The target was an SMI1/KNR4 family protein from Flavobacteriaceae.

Target sequence: MPFPLEEKYITETESELNVKFPSEFKNRMIKSNGGELLISGKFEFELYPFFDKSDRKRISRTCNHIGLETKNAREWNGFPENGIAIGADGFGNQLILTHNGNGNLTDELYFTESRDTTSGKNS

Starting nanobody, numbered sequentially along the chain: DVQLVESGGGLVQPGGSLRLSCAASGFTSSLKKMGWFRQAPGKEREFIGAILIRTGSTYYEVSEKGRFTISRDNSKNTLYLQMNSLRPEDTAVYYCAATRSLLYLYYYDYWGQGTLVTVSS

Folding the sequences together gives this model.
């Protein structure tokens, strides 16, 4: 069950990734850091949380955060150059936000497969 | 507190079919994904496939070549594995698993005790 999030932890992730998240996405995550997203009534994703350092319980529950998962996804072939991984569907697909090289992420959502069972990584 | 109990295992001839069931009980409202695994003697546990509880979407490991079908009865909290065209190499203990998270492909919070399927010539 996701917790509310202080905005300063979003700002930390933005600084680490050199991006700005869309206002609607930030407002949602401030109210509930993570949770489910149903796209087009059909595609269910769970959002990665922002890393929340406010206490030990939050650190433990957010260790699979957007920053870490984006770093890991960038090691895979086919992950968009300007992509930020924001969620997963439990089947190996990721939900992604992108920018046009300027660091300003848009609301446009992309799906990509970040892994396969035989290779594991970009090779 | 979720309990998973598999049933329907047994002895079947090559080329035969078998349907496994997995009854889920306890605090099942938090579950998001259920899946089937198997473990043959002397081998590592192998992922078969999974179903999303909310949408009913399914995913299968490519090596199965369409012989296995996963389904769920929403009204009974029961997961099924329909196995067709069985071969001796399908002999294994079959496990039901369930999880509250979609963040991982292979991690599951809850596991059943397993049910033995023997495919014998």
């Amino acid at each position: 069950m996701p917790f509310p999030l202080e905005e300063k932890y979003i700002t930390e992730t933005e600084s680490e990734l050199n991006v700005k998240f869309p206002s609607e996405f930030k407002n949602r995550m401030i109210k509930s850091n993570g949770g489910e997203l149903l796209i087009s009534g059909k595609f269910e994703f769970e959002l990665y949380p922002f890393f929340d350092k406010s206490d030990r319980k939050r650190i433990s529950r957010t260790c699979n955060h957007i920053g870490l998962e984006t770093k890991n996804a960038r090691e895979w072939n086919g992950f968009p150059e300007n992509g930020i991984a924001i969620g997963a569907d439990g089947f190996g697909n990721q939900l992604i936000l992108t920018h046009n090289g300027n660091g300003n992420l848009t609301d446009e959502l992309y799906f990509t497969e970040s892994r396969d069972t035989t290779s594991g990584k970009n090779s | 507190d979720v309990q998973l109990v598999e049933s329907g295992g047994g002895l079947v001839q090559p080329g035969g079919s078998l349907r496994l069931s997995c009854a889920a009980s306890g605090f099942t409202s938090s579950l998001k994904k259920m899946g089937w695994f198997r473990q043959a003697p002397g081998k590592e546990r192998e992922f078969i496939g999974a179903i999303l509880i909310r949408t009913g979407s399914t995913y299968y490991e490519v090596s199965e070549k369409g012989r296995f079908t996963i389904s769920r009865d929403n009204s009974k909290n029961t997961l099924y594995l329909q196995m067709n065209s069985l071969r001796p190499e399908d002999t294994a203990v079959y496990y039901c698993a369930a999880t509250r998270s979609l963040l991982y492909l292979y991690y599951y919070d809850y596991w059943g005790q397993g049910t033995l399927v023997t495919v014998s010539s």

All structures and binding changes described here were predicted by computation, and none was measured experimentally.

The first trial put asparagine in place of Leu102, in the binder's CDR3, and predicted binding was much weaker than for the starting design, the initial reference. Leucine had rested against target Glu44 and Asp89, while its backbone hydrogen-bonded to target Glu46 and Gly90. The variant could not be placed reliably on the target. A shorter, polar side chain may have failed to supply the packing that supported those bonds.

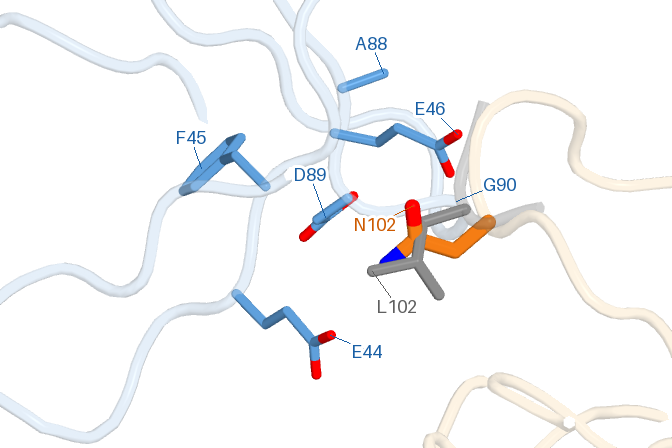
Asparagine in place of Leu102 near target Glu44, Glu46, Asp89 and Gly90, with the old side chain gray, the new one orange and target residues blue. Dashes in these pictures mark polar contacts in a single prediction; some don't hold up in repeat predictions, and the text doesn't count them.

Arginine in place of Ser101, next door in CDR3, was computed to be highly unfavorable. Serine had only grazed target Glu46. Although arginine can pair with glutamate, no dependable binding mode emerged, perhaps because there was too little room for so long a side chain.

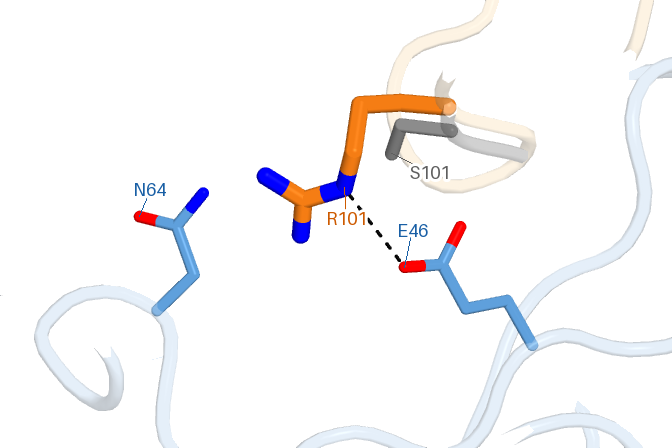
Arginine in place of Ser101, with target Glu46 and Asn64.

The third trial combined aspartate in place of Lys33 in CDR1 with arginine in place of Tyr59 in CDR2. Predicted binding became far weaker. Lys33 had donated a hydrogen bond to the backbone of target Gly90, and Tyr59 had lain against target Phe91. Aspartate cannot normally donate that bond and arginine has no aromatic ring, but the variant's placement was uncertain and neither substitution could be singled out.

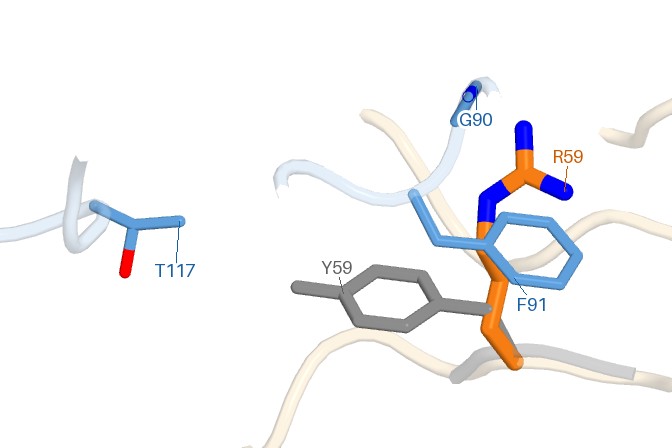
Arginine in place of Tyr59, overlaid on the reference pose, with target Gly90, Phe91 and Thr117.

With isoleucine in place of Leu52 in CDR2, predicted binding was weaker. Leucine had made a hydrophobic contact with target Phe91, whereas the variant yielded no trustworthy complex. The two side chains are alike in size and hydrophobicity, which suggested that branching next to the backbone fitted poorly here.

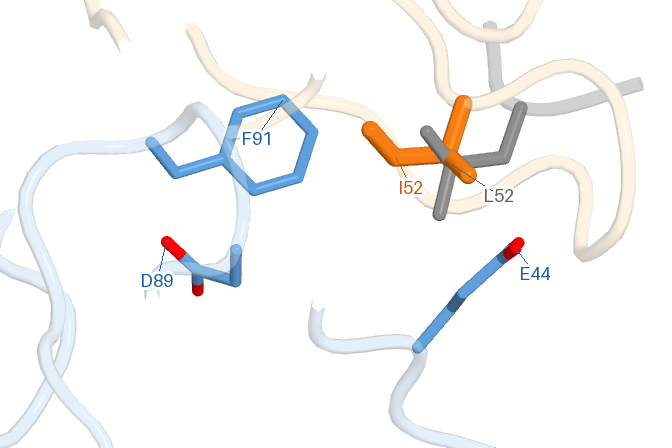
Isoleucine in place of Leu52, with target Glu44, Asp89 and Phe91.

Phenylalanine in place of both Tyr104 and Tyr106 in CDR3 was computed to be unfavorable. Tyr104 had leaned on target Asn64, and Tyr106 had just reached target Thr117. Only the hydroxyl groups were removed, and neither had shown a hydrogen bond to the target. With the variant's position unresolved, the contacts did not explain the loss.

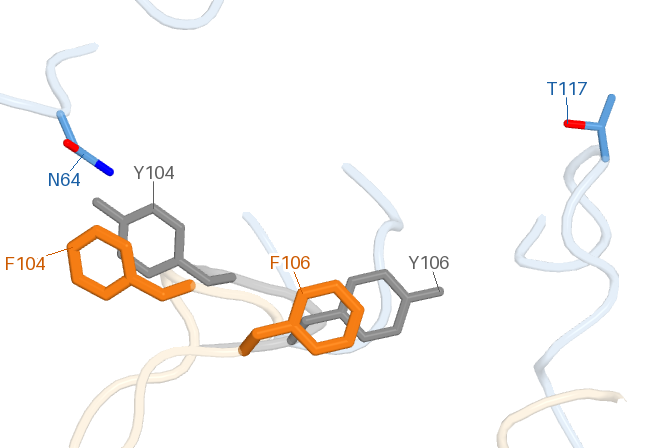
Phenylalanine in place of Tyr104 and Tyr106, with target Asn64 and Thr117.

The sixth trial put glutamine in place of Leu105 in CDR3, and predicted binding was stronger. Leucine had simply packed against target Phe91. Glutamine kept that contact, extended it to target Gly92 and hydrogen-bonded to the Phe91 backbone. Its amide probably used a polar backbone group that leucine could not satisfy. This variant became the reference.

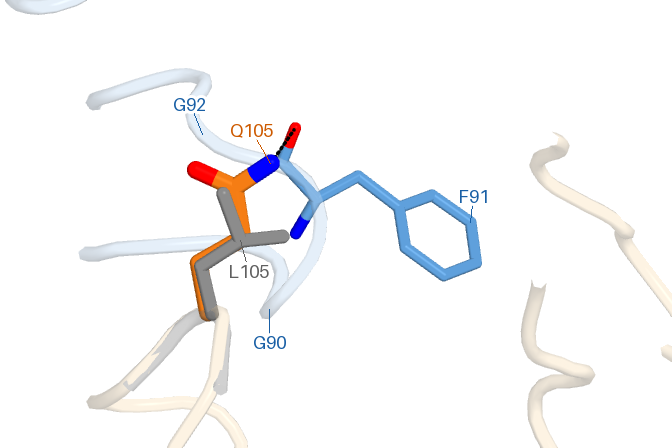
Glutamine in place of Leu105, with target Gly90, Phe91 and Gly92.

Isoleucine in place of Leu102 together with alanine in place of Leu103, both in CDR3, made predicted binding much weaker than the new reference. Leu102 had held the loop against target Glu44 and Asp89, and Leu103 had covered target Glu46 and Tyr48. The variant had no well-defined bound position. Altered branching at one site and lost surface at the other could both have contributed.

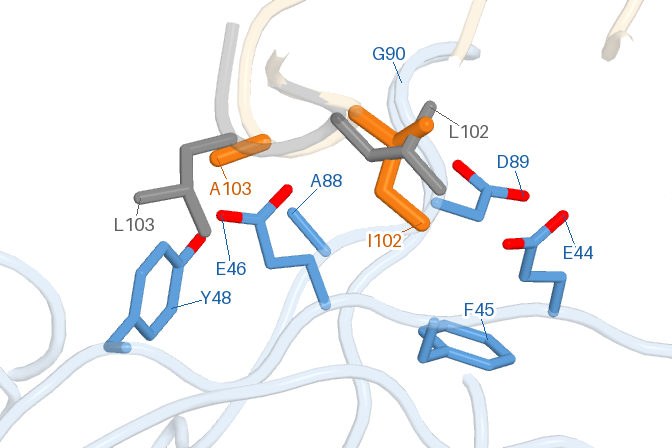
Isoleucine in place of Leu102 and alanine in place of Leu103, overlaid on the reference pose, with target Glu44, Glu46, Tyr48 and Asp89.

Serine in place of Lys33 in CDR1 was computed to be strongly unfavorable. The lysine's hydrogen bond to target Gly90 gave way to a faint contact with target Phe91, and the binder shifted. Binder Ala50 now met Phe91, but binder Lys32 lost its salt bridge to target Glu46 and binder Gln105 lost its bond to the Phe91 backbone. The long lysine thus seemed to help align other parts of the interface.

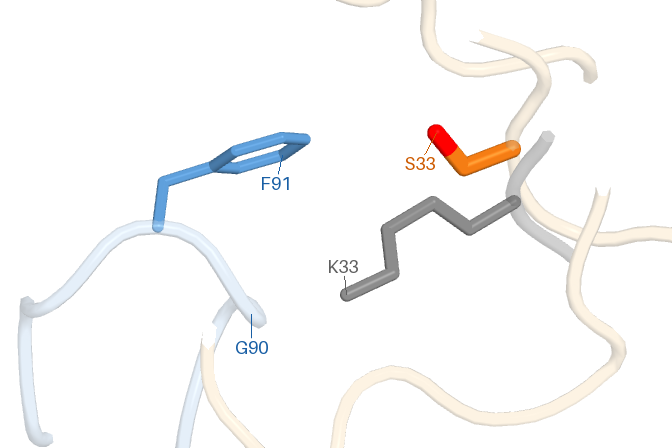
Serine in place of Lys33, with target Gly90 and Phe91.

Next came tyrosine in place of Leu103 in CDR3, which gave stronger predicted binding. Tyrosine preserved the leucine's contacts with target Glu46 and Tyr48, and also packed against target Leu47 and hydrogen-bonded to its backbone. A broad ring with a polar tip apparently suited this patch well enough to outweigh the loss of packing between binder Tyr104 and target Asn64. The reference now carried Tyr103 and Gln105.

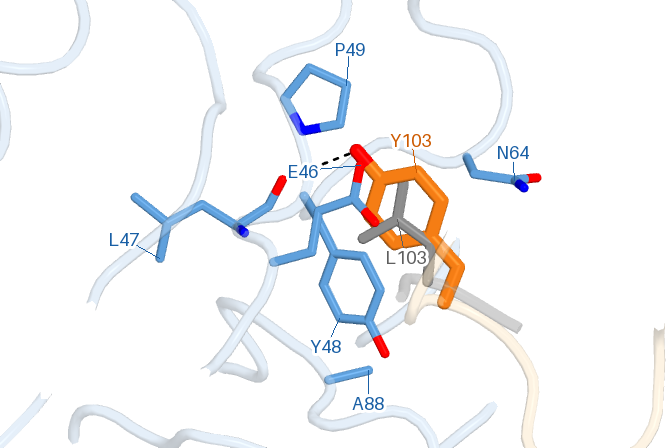
Tyrosine in place of Leu103, with target Glu46, Leu47, Tyr48 and Asn64.

Glutamate in place of Tyr107, further along CDR3, left predicted binding essentially unchanged. Neither residue kept a consistent contact with the target, which probably explained why such different chemistry was tolerated. The substitution was not carried forward.

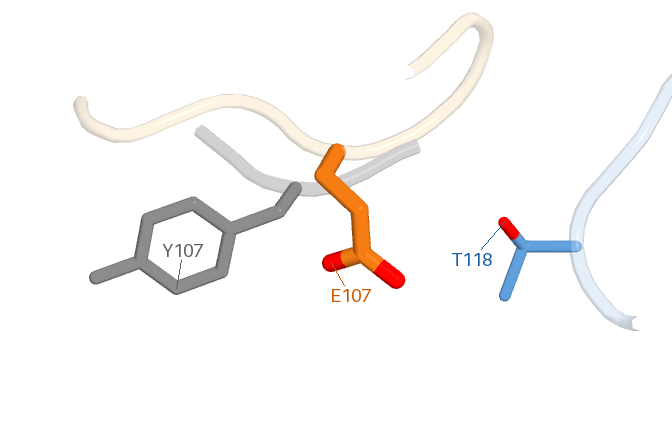
Glutamate in place of Tyr107, with target Thr118.

The eleventh trial put asparagine in place of Arg54 in CDR2, and predicted binding stayed about level. Arginine had lain across target Leu38 and Glu44, forming a salt bridge with the latter. Asparagine touched Glu44 and hydrogen-bonded to it, while new packing appeared between binder Lys32 and target Glu46 and between binder Tyr106 and target Thr117. These gains may have offset the lost contacts. The reference kept Arg54.

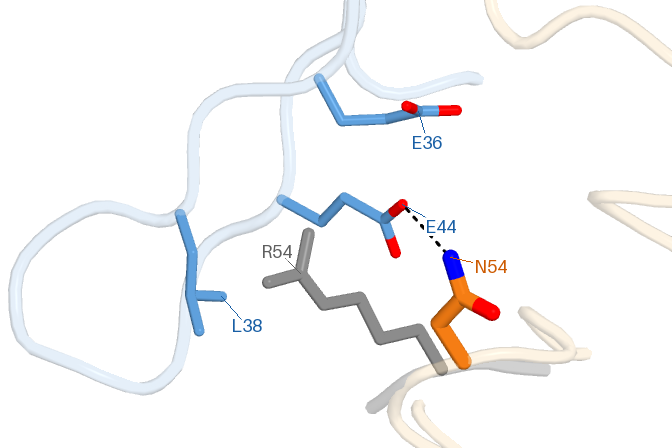
Asparagine in place of Arg54, with target Glu36, Leu38 and Glu44.

Isoleucine in place of Leu102 was then tried alone and computed to be very unfavorable. In the reference, this CDR3 leucine nestled among target Glu44, Glu46, Asp89 and Gly90 with its backbone hydrogen bonds intact. The isoleucine variant could not be docked with confidence. Hydrophobicity alone was evidently insufficient, and the site appeared to depend on leucine's shape.

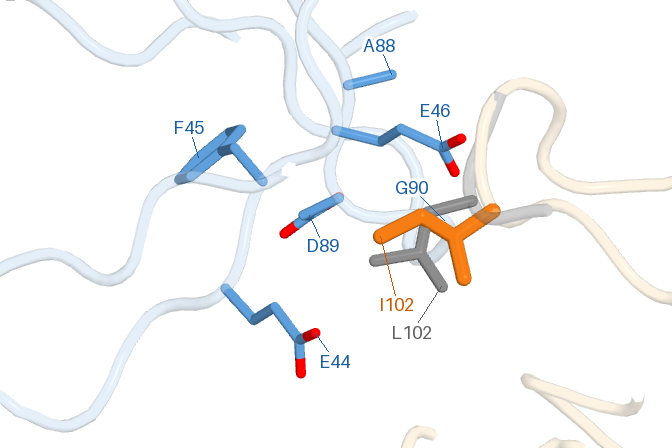
Isoleucine in place of Leu102, with target Glu44, Glu46, Asp89 and Gly90.

Phenylalanine in place of Thr58 in CDR2 led to weaker predicted binding. Threonine had brushed target Phe91, but the ring found no lasting partner and the binder moved. Binder Ala50, Thr55 and Gln105 gained contacts with target Phe91, Lys42 and Gly90, respectively. However, binder Lys32 lost its salt bridge to target Glu46, and binder Lys33 and Gln105 lost their respective packing against target Gly90 and Gly92. The cost probably came from this rearrangement.

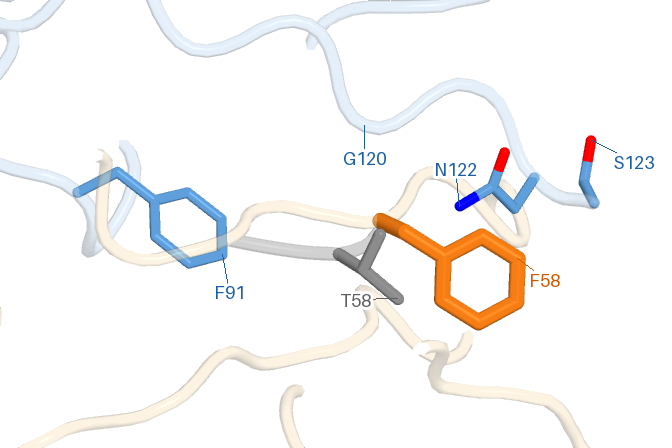
Phenylalanine in place of Thr58, with target Phe91, Gly120, Asn122 and Ser123.

Tryptophan in place of Leu52 and lysine in place of Arg54, both in CDR2, were together computed to be highly unfavorable. Leu52 had contacted target Phe91, and Arg54 target Leu38 and Glu44. No reliable arrangement was found for the variant. Since position 54 had tolerated asparagine, crowding by tryptophan was a plausible cause, though it was not tested separately.

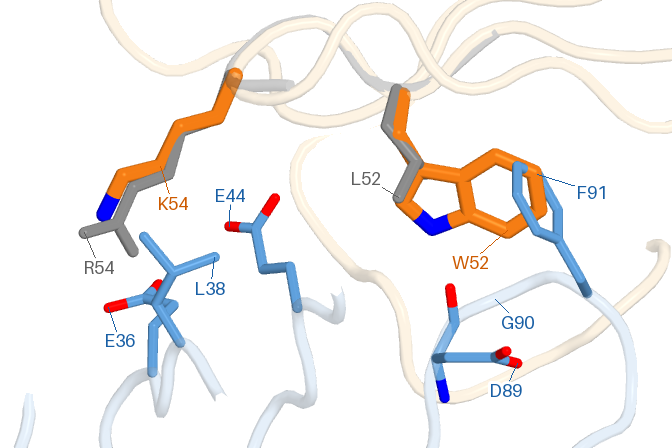
Tryptophan in place of Leu52 and lysine in place of Arg54, overlaid on the reference pose, with target Leu38, Glu44, Asp89 and Phe91.

The fifteenth trial paired lysine in place of Leu52 in CDR2 with arginine in place of Tyr104 in CDR3. Predicted binding was much stronger. Lysine retained the leucine's contact with target Phe91 and reached target Glu44 and Asp89, packing against both and hydrogen-bonding to their backbones. Where Tyr104 had only skimmed target Asn64 and Gly90, arginine formed a salt bridge with target Glu69. Binder Thr55 also settled against Glu44, while binder Arg54 lost its salt bridge there. Long, flexible, positive side chains likely suited this acidic surface, although the gain could not be divided between them. Both entered the reference.

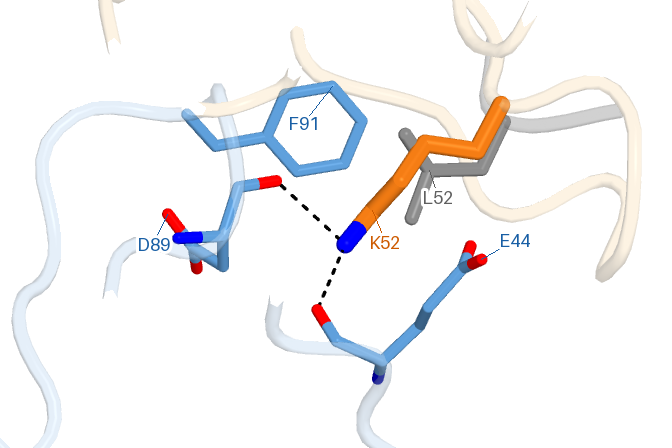
Lysine in place of Leu52, with target Glu44, Asp89 and Phe91.

With threonine in place of Tyr103 in CDR3, predicted binding was far weaker. Threonine still met target Glu46 and Tyr48, but lost the tyrosine's contacts with target Leu47 and Asn64, including the hydrogen bond to the Leu47 backbone. The salt bridge from binder Arg104 to target Glu69 also disappeared. A hydroxyl on so short a side chain presumably lacked the reach, and the ring may also have steadied the loop.

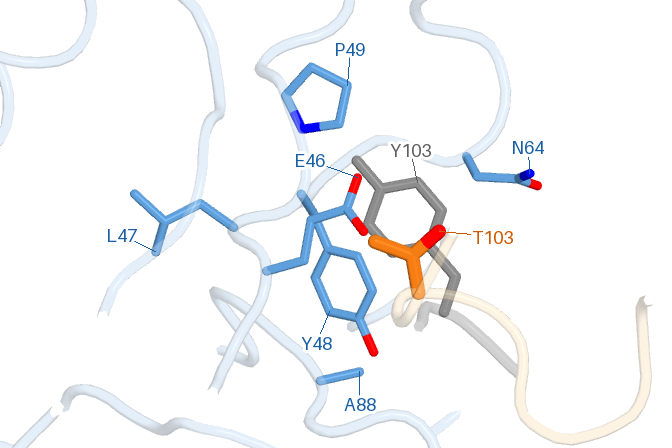
Threonine in place of Tyr103, with target Glu46, Leu47, Tyr48 and Asn64.

The best design overall came from the fifteenth trial and differed from the start by Lys52, Tyr103, Arg104 and Gln105. Its predicted binding was much stronger than that of the starting nanobody, and its interface was modelled with confidence.

Final sequence: DVQLVESGGGLVQPGGSLRLSCAASGFTSSLKKMGWFRQAPGKEREFIGAIKIRTGSTYYEVSEKGRFTISRDNSKNTLYLQMNSLRPEDTAVYYCAATRSLYRQYYYDYWGQGTLVTVSS

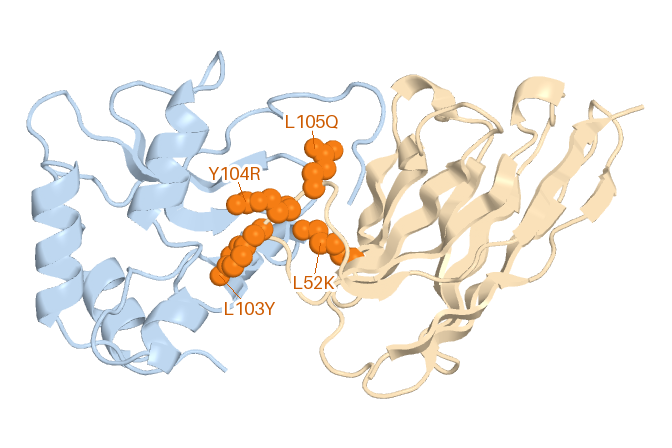
The whole final complex, with the target pale blue, the binder pale orange and the side chains that differ from the start as orange spheres.

The predictions favored a binder centered on Leu102, fitted against target Glu44, Glu46, Asp89 and Gly90. Around it, they favored side chains that both packed and hydrogen-bonded to the target's backbone: lysine at 33 for Gly90, tyrosine at 103 for Leu47 and glutamine at 105 for Phe91. Lys52 and Arg104 were favored as a pair, adding positive charge to a binder whose Lys32 already bridged to target Glu36 and Glu46. Binder positions 54 and 107 each tolerated the one substitution tried there alone. The changes to avoid were asparagine or isoleucine at 102, short side chains at 33 or 103, isoleucine at 52, and added bulk such as arginine at 101 or phenylalanine at 58.